# Varying an antibody against TerB

A single tyrosine, perched on a loop, was the only aromatic residue in a largely helical, highly charged binding site. It belonged to our target, the tellurite resistance protein TerB from an unclassified Candidatus Kentron.

Target sequence: MADLKKIKADILEDGIIDDEEVKTLKKAIYEDGVVDREEIDLLVALRNEAKETCQAFSDLFFTAMREHVLADGAIDDDEVQLLDAAIYADGVVDEDEKQLLRDLKAGAKSACSAFDALCGKCLG

Starting antibody Fv: VH: EVQLVQSGAEVKKPGSSVKVSCKASGGTIRNLVISWVRQAPGQGLEWMGVINPKRGVTNYAQKFQGRVTITADESTSTAYMELSSLRSEDTAVYYCARIDFLYPELKSWGQGTLVTVSS VL: NFMLTQPHSVSESPGKTVTISCTRSSGSIKNKYLQWYQQRPGSAPTTVIYYGDERPSGVPDRFSGSIDSSSNSASLTISGLKTEDEADYYCQSSDFNPYYLVFGGGTKLTVL

Backbone model:
Amino acid sequence: MADLKKIKADILEDGIIDDEEVKTLKKAIYEDGVVDREEIDLLVALRNEAKETCQAFSDLFFTAMREHVLADGAIDDDEVQLLDAAIYADGVVDEDEKQLLRDLKAGAKSACSAFDALCGKCLG
Amino acid sequence: EVQLVQSGAEVKKPGSSVKVSCKASGGTIRNLVISWVRQAPGQGLEWMGVINPKRGVTNYAQKFQGRVTITADESTSTAYMELSSLRSEDTAVYYCARIDFLYPELKSWGQGTLVTVSS
Amino acid sequence: NFMLTQPHSVSESPGKTVTISCTRSSGSIKNKYLQWYQQRPGSAPTTVIYYGDERPSGVPDRFSGSIDSSSNSASLTISGLKTEDEADYYCQSSDFNPYYLVFGGGTKLTVL
Repeated sequence: MADLKKIKADILEDGIIDDEEVKTLKKAIYEDGVVDREEIDLLVALRNEAKETCQAFSDLFFTAMREHVLADGAIDDDEVQLLDAAIYADGVVDEDEKQLLRDLKAGAKSACSAFDALCGKCLG
Repeated sequence: EVQLVQSGAEVKKPGSSVKVSCKASGGTIRNLVISWVRQAPGQGLEWMGVINPKRGVTNYAQKFQGRVTITADESTSTAYMELSSLRSEDTAVYYCARIDFLYPELKSWGQGTLVTVSS
Repeated sequence: NFMLTQPHSVSESPGKTVTISCTRSSGSIKNKYLQWYQQRPGSAPTTVIYYGDERPSGVPDRFSGSIDSSSNSASLTISGLKTEDEADYYCQSSDFNPYYLVFGGGTKLTVL
């Protein structure tokens, strides 16, 4: 795995994530065909810290989140902690974040009670 | 490259309030997650709370719940920490620091603001 | 939800090696979401180790970090001690949550 701090700094050089940077990021993340937890943490950090992003980044982010959270079919407490960090339900929850939760709810074979609570809070 | 510059030292009486400012340069406060940490003389670092203006998040350590208010003013690129009902044990250096969301790590620490509470 | 416990003080002679521990009270420490800060008198803390064992640019390679899952602890190791290493050292973690930070109590390193 590449140095996550350096990757983040390079991608955020001017604070803007454009289509070219998304291509670079996809190559680094999907090099072995699997998105691991460290790569998801990087995407969460990038989404939070960038001044401006693009649609390609949003597509990458939500696709990678769905794949990672649903990887073994069960949503556990660690994955809810990840979702809380990415969404933070006590703040502003946007429509893409709500759609992520709907997709996870529909796609999971099982989910912990914390996930049910998160969905209730965000989806109302 | 983001630098945080804090307001100057203050002397306060017990029962009053203090509001410490933390101005960001090299970026806008909206895109920064700012944490506040204090340190009483001869004591360790004590986390107080955090603000993420972009996400509308504010969270406080239980010890300070009800006495601390952390805000941000995007027009002046400044975060604020206000502590009310001051006591002598609130005498401390108060720091702001930017959270690097990845680790999370505190970086770009302000220079600190000494608040002295005495009669 | 958890506490980080450090020794109050450690001391060692110049040129020797010191290790400062940071023990987590609950939950596993094996994740690399742990930082170490150095604080010299009158100054703000600065990072010497992040992500459990990574060094920022400019930090000497005699500083190293490690995690021991069997004791549920992290360690900061400083080899080739110099008098300038005399400072307070803090471990810090937020687990996976950037909105709730936990500091260890701090360790005063004395270089005799």

Every structure and binding outcome here was computed, not measured. HC and LC mark the antibody's heavy and light chains, each numbered sequentially, and residues without a chain label are TerB's. Each variant was built on the best design so far, called the template, and compared with it.

## HC I29->L

Introducing HC I29->L brought a decline in predicted binding. This CDR-H1 isoleucine had no steady contact with TerB, and the leucine variant could not be placed reliably, so the contacts left the loss unexplained.

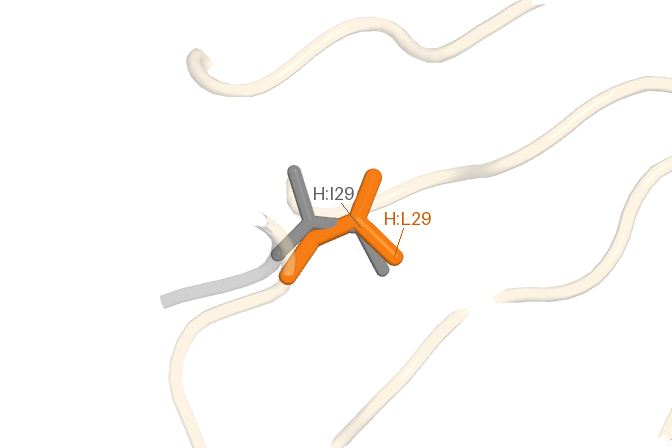
HC I29->L, with the old side chain in gray and the new in orange; target residues, blue in these close-ups, are too distant to appear here. In every panel, a dashed line is a polar contact in that particular model; a bond that most other predictions lack is treated as absent in the text.

## LC Y51->F + LC F96->R

With the template as the baseline, LC Y51->F + LC F96->R raised predicted affinity. LC F51 rested against E38 just as the tyrosine had. In CDR-L3, LC R96 kept the phenylalanine's packing against R37, despite their like charges, and added a salt bridge to D78. That bridge may have helped, though neither change was tested alone. Both entered the template.

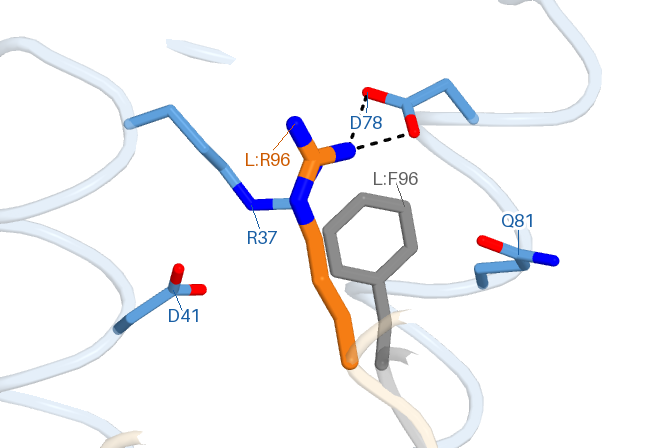
LC F96->R with target R37, D41, D78 and Q81.

## HC D100->Y + HC F101->S

For HC D100->Y + HC F101->S, the model expected binding to fall steeply. In the template's CDR-H3, HC D100 formed salt bridges with K5 and K8, while HC F101 lay against A45 and N48. The variant found no dependable pose, plausibly because it gave up both a complementary charge and a packing surface.

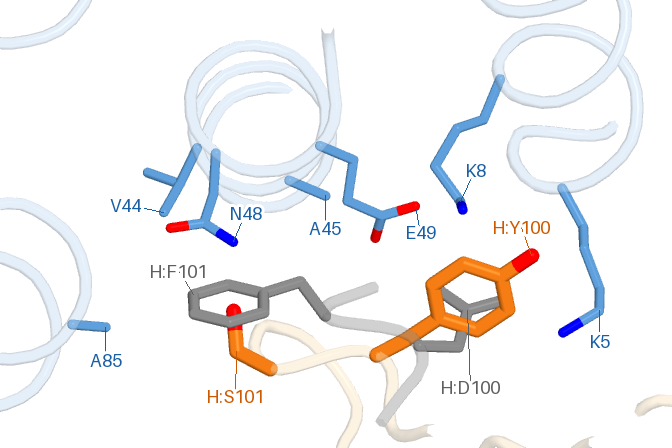
HC D100->Y + HC F101->S laid onto the template's pose, with target K5, K8, A45, N48 and E49.

## HC R55->N + HC T58->L

The outcome of HC R55->N + HC T58->L was a less stable modelled complex. In CDR-H2, HC N55 kept the backbone hydrogen bond to V92 but lost the arginine's salt bridge to E97, along with its like-charge encounter with R47. HC position 58 only grazed Y88 with either side chain. The cost could not be assigned to one change.

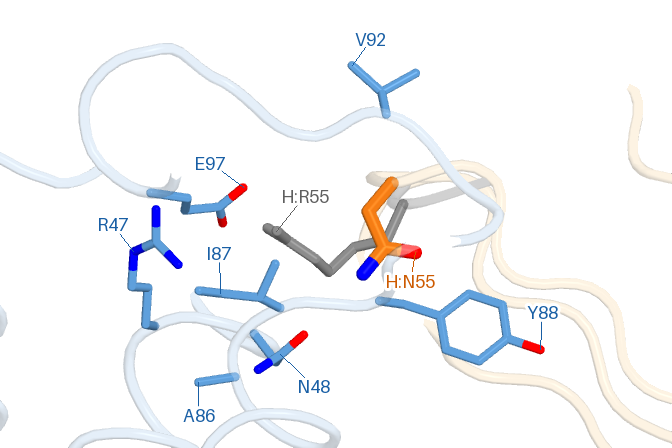
HC R55->N with target R47, Y88, V92 and E97.

## HC V57->R + HC F101->T

Here's what HC V57->R + HC F101->T did to this binder: it raised predicted affinity. HC R57 preserved the valine's packing on Y88, the loop tyrosine, and reached D84 with a salt bridge and a hydrogen bond to its backbone. HC T101 gave up the phenylalanine's packing on N48 but stayed against A45, kept its backbone hydrogen bond to E49 and added one from its side chain.

Both changes seemed to suit an acidic surface by supplying polar partners, even though HC R55 lost its bond to V92 and CDR-L3 lost some packing on A85 and Y88. The pair was carried forward.

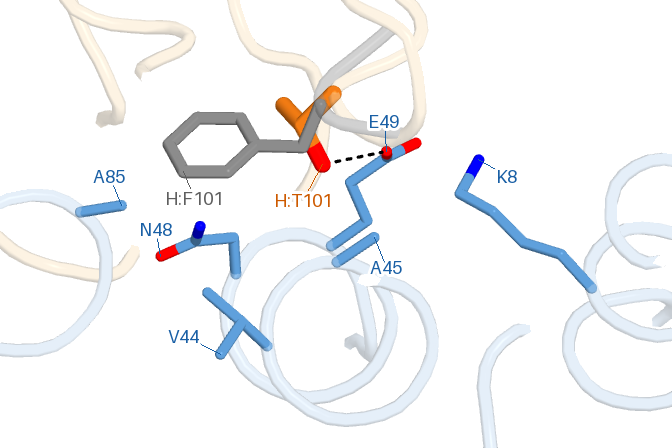
HC F101->T with target A45, N48 and E49.

## HC D100->W + HC Y103->V

Carrying HC D100->W + HC Y103->V, the antibody was predicted to bind far less readily. HC D100 had paired with K8, and HC Y103 had leaned on K5. No convincing complex emerged, perhaps because these lysines lost an acidic partner and an aromatic surface together.

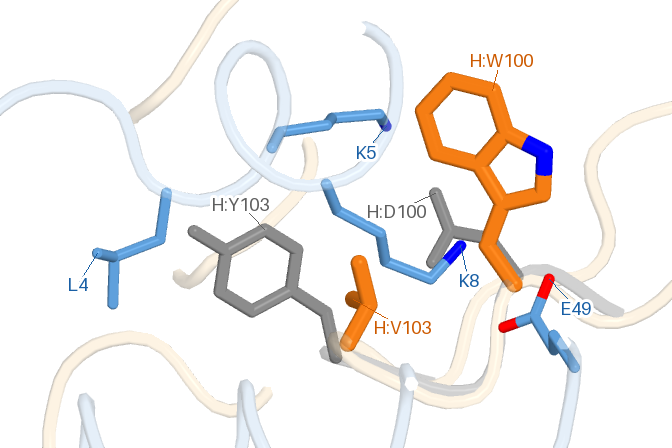
HC D100->W + HC Y103->V laid onto the template's pose, with target L4, K5, K8 and E49.

## HC T101->R

Introducing HC T101->R gave a large decline in predicted binding. Threonine had fitted against A45 and hydrogen-bonded to E49. Arginine might in principle pair with that glutamate, but the variant had no reliable placement, suggesting that its long, charged side chain fitted poorly against the helix.

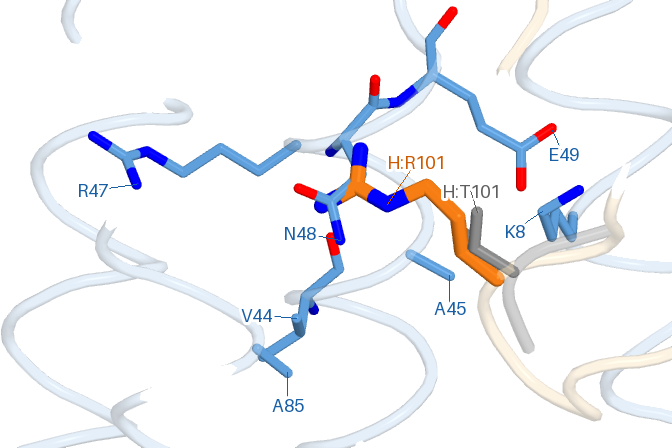
HC T101->R laid onto the template's pose, with target K8, A45, N48 and E49.

## LC D95->E

Relative to the template, LC D95->E sharply lowered computed affinity. The aspartate only brushed Q81, and the glutamate variant's pose was uncertain. Direct contacts did not explain such a price for an extra methylene, although the shape of CDR-L3 may have depended on the shorter residue.

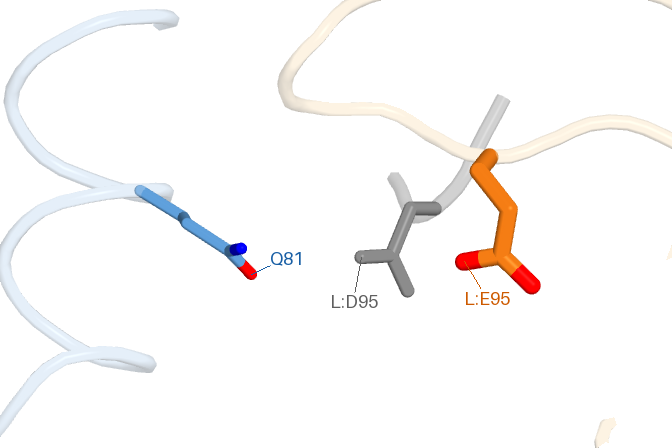
LC D95->E with target Q81.

## HC T101->F + LC F51->E

For HC T101->F + LC F51->E, binding was expected to fall a long way. The returning HC phenylalanine packed along V44, A45, N48 and E49 but lacked threonine's side-chain hydrogen bond. LC E51 traded packing on E38 for a salt bridge to K5. Losing the hydrogen bond, putting an acid near E38, or both could have outweighed the new contacts.

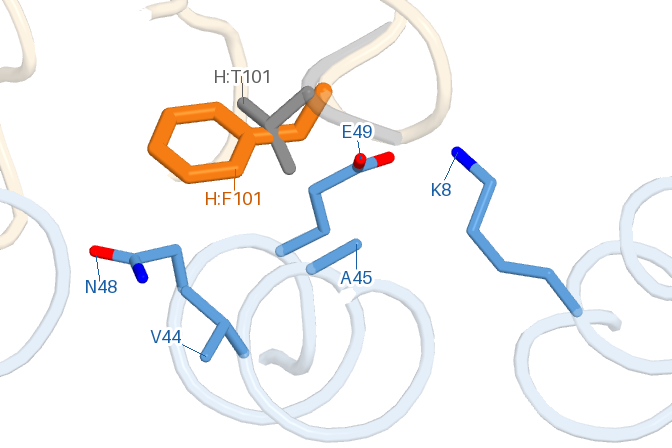
HC T101->F with target V44, A45, N48 and E49.

## HC V33->S + LC P98->H

The predicted outcome of HC V33->S + LC P98->H was a strongly destabilized complex. HC V33 had lightly touched N48 and E49, as LC P98 had N48 and A85, and the variant could not be positioned with confidence. Such faint contacts explained little, but either residue may have supported its loop.

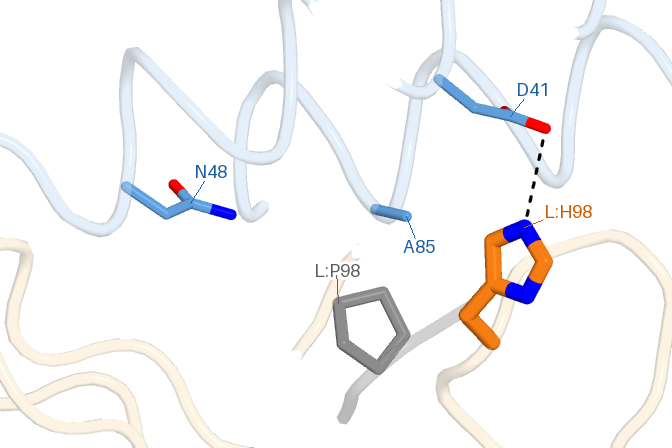
LC P98->H with target D41, N48 and A85.

## HC R55->D

Here's what HC R55->D did: it left predicted affinity about the same. The aspartate merely skimmed Y88, giving up both arginine's salt bridge to E97 and its unfavorable closeness to R47. Those effects may have cancelled, or the bridge may have been worth little. The template kept its arginine.

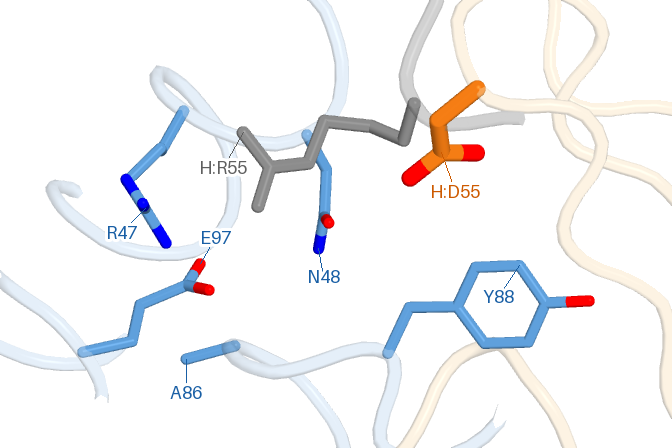
HC R55->D with target R47, Y88 and E97.

## HC T101->E + LC R96->N

With HC T101->E + LC R96->N in place, the antibody bound much less readily in the model. HC T101 had hydrogen-bonded to E49, and LC R96 had bridged to D78. The variant yielded no trustworthy pose, but repulsion from E49 and removal of the LC charge were both reasonable suspects.

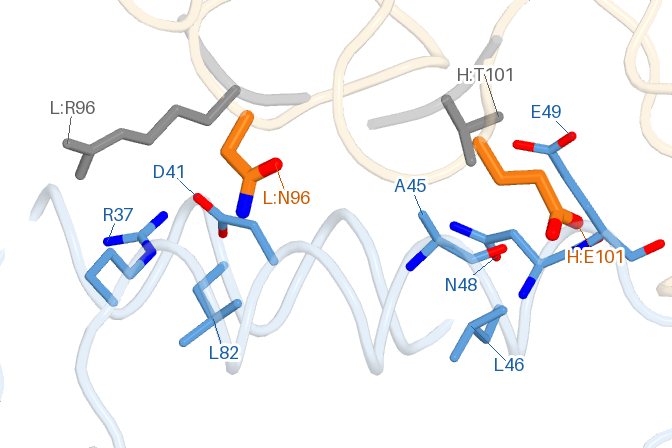
HC T101->E + LC R96->N laid onto the template's pose, with target R37, D41, A45 and E49.

## HC D100->E

Introducing HC D100->E produced a steep decline in predicted binding. Like aspartate, glutamate formed a salt bridge with K8 and sat near the like-charged E49. Around it, however, HC N31 and HC T101 lost backbone-mediated hydrogen bonds with E49, and HC L102 slipped off K5. The longer side chain apparently kept its partner at its neighbors' expense.

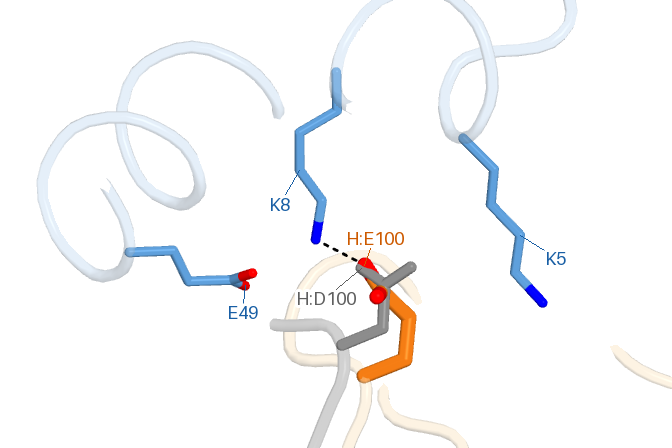
HC D100->E with target K5, K8 and E49.

## HC N52->I

Against the template, HC N52->I greatly lowered predicted affinity. This CDR-H2 asparagine had hydrogen-bonded to the backbone of N48. Isoleucine's branched, nonpolar side chain cannot do that, which may be why the variant never settled into a credible pose.

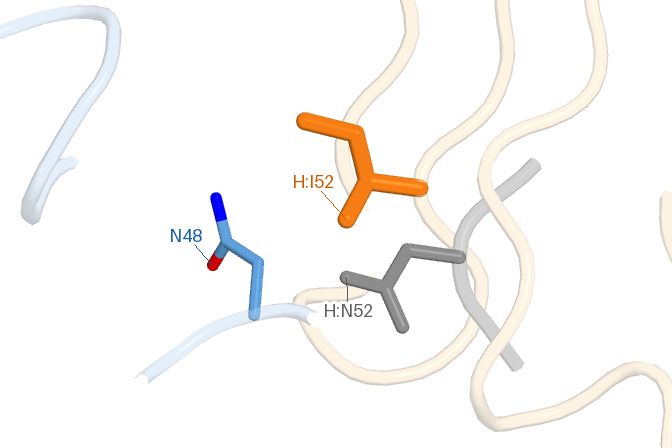
HC N52->I with target N48.

## HC R30->S

For HC R30->S, the model expected binding to rise. The CDR-H1 arginine had only just reached K51, and serine made no lasting contact. Nearby, HC K54 gained a hydrogen bond to the backbone of K51 while letting go of R47 and A50. Removing a positive charge beside a target lysine may have eased repulsion. The change joined the template.

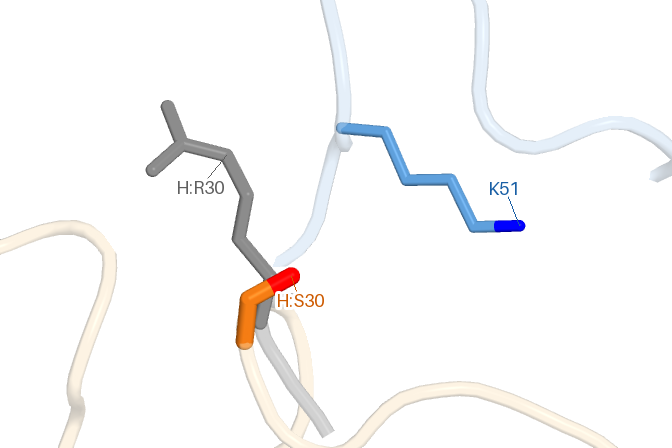
HC R30->S with target K51.

## HC N52->G + LC Y33->A

The outcome of HC N52->G + LC Y33->A was a far less stable predicted complex. HC N52 had bonded to the backbone of N48, while LC Y33 had packed against D41 and hydrogen-bonded to it. Neither small replacement held a contact, and LC F51 also came away from E38. Either truncation could have driven the loss.

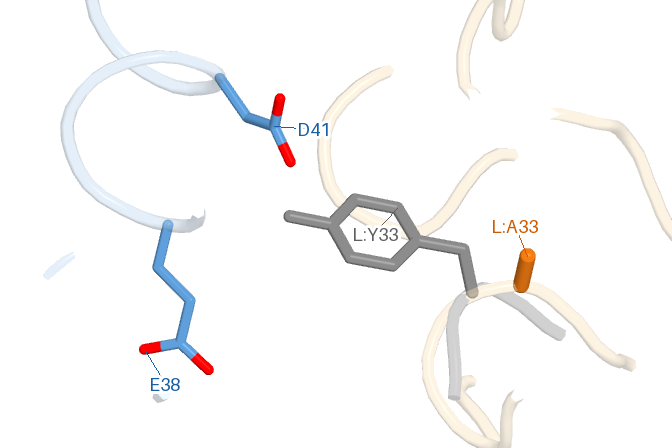
LC Y33->A with target E38 and D41.

## LC Y50->W + LC N97->F

Here's what LC Y50->W + LC N97->F did: it cut predicted affinity severely. The framework residue LC Y50 had rested on K5, while LC N97 had hydrogen-bonded to Q81 and D84 and packed against A85. The variant's placement was unreliable, possibly through added bulk or the loss of asparagine's polar contacts.

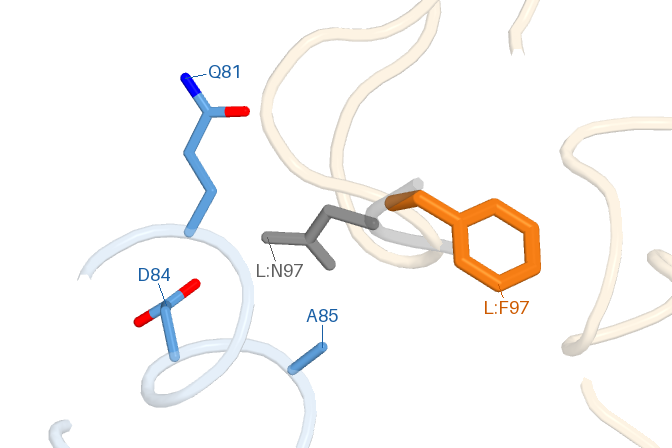
LC N97->F with target Q81, D84 and A85.

## The resulting design

The best design combined HC R30->S + HC V57->R + HC F101->T + LC Y51->F + LC F96->R. Its predicted binding ranked far above the start's, and its interface was modelled with moderate confidence.

Final sequence: VH: EVQLVQSGAEVKKPGSSVKVSCKASGGTISNLVISWVRQAPGQGLEWMGVINPKRGRTNYAQKFQGRVTITADESTSTAYMELSSLRSEDTAVYYCARIDTLYPELKSWGQGTLVTVSS VL: NFMLTQPHSVSESPGKTVTISCTRSSGSIKNKYLQWYQQRPGSAPTTVIYFGDERPSGVPDRFSGSIDSSSNSASLTISGLKTEDEADYYCQSSDRNPYYLVFGGGTKLTVL

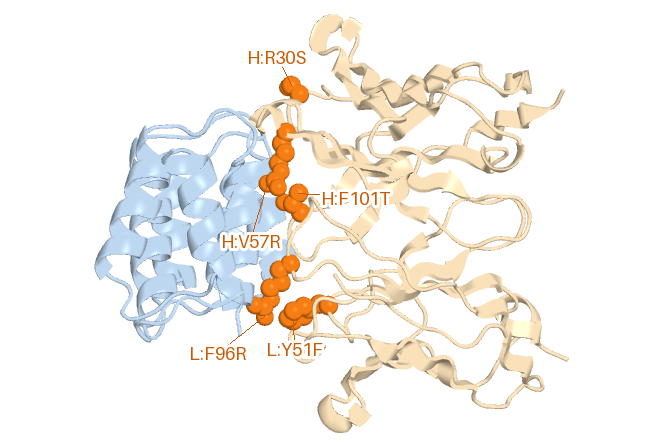
The whole final complex, with TerB in pale blue, the antibody in pale orange and the side chains that differ from the start as orange spheres.

## What TerB wanted from a binder

The predictions favored a closely fitted CDR-H3 across the target's helices. That meant a short acid at HC 100 for K5 and K8, and a small hydrogen-bonding threonine at HC 101 for A45 and E49. HC L102, never varied, supplied nonpolar packing around L4, L42 and A45.

Around this core, the favored designs gave polar groups a partner. HC N52 met the backbone of N48, LC Y33 met D41, and LC N97 met Q81 and D84. Arginine reached D84 and Y88 from HC 57, and D41 and D78 from LC 96, although each arrived alongside another change. Aromatic rings at HC 103 and LC 50 covered K5, and another at LC 51 covered E38. Near K51, serine was preferred to arginine at HC 30, while HC 55 accepted either charge.

The predictions argued against lengthening HC 100, putting a long charged residue at HC 101, or removing the amide at HC 52. They also urged care with conservative changes where contact was faint or absent, since both HC I29->L and LC D95->E weakened modelled binding.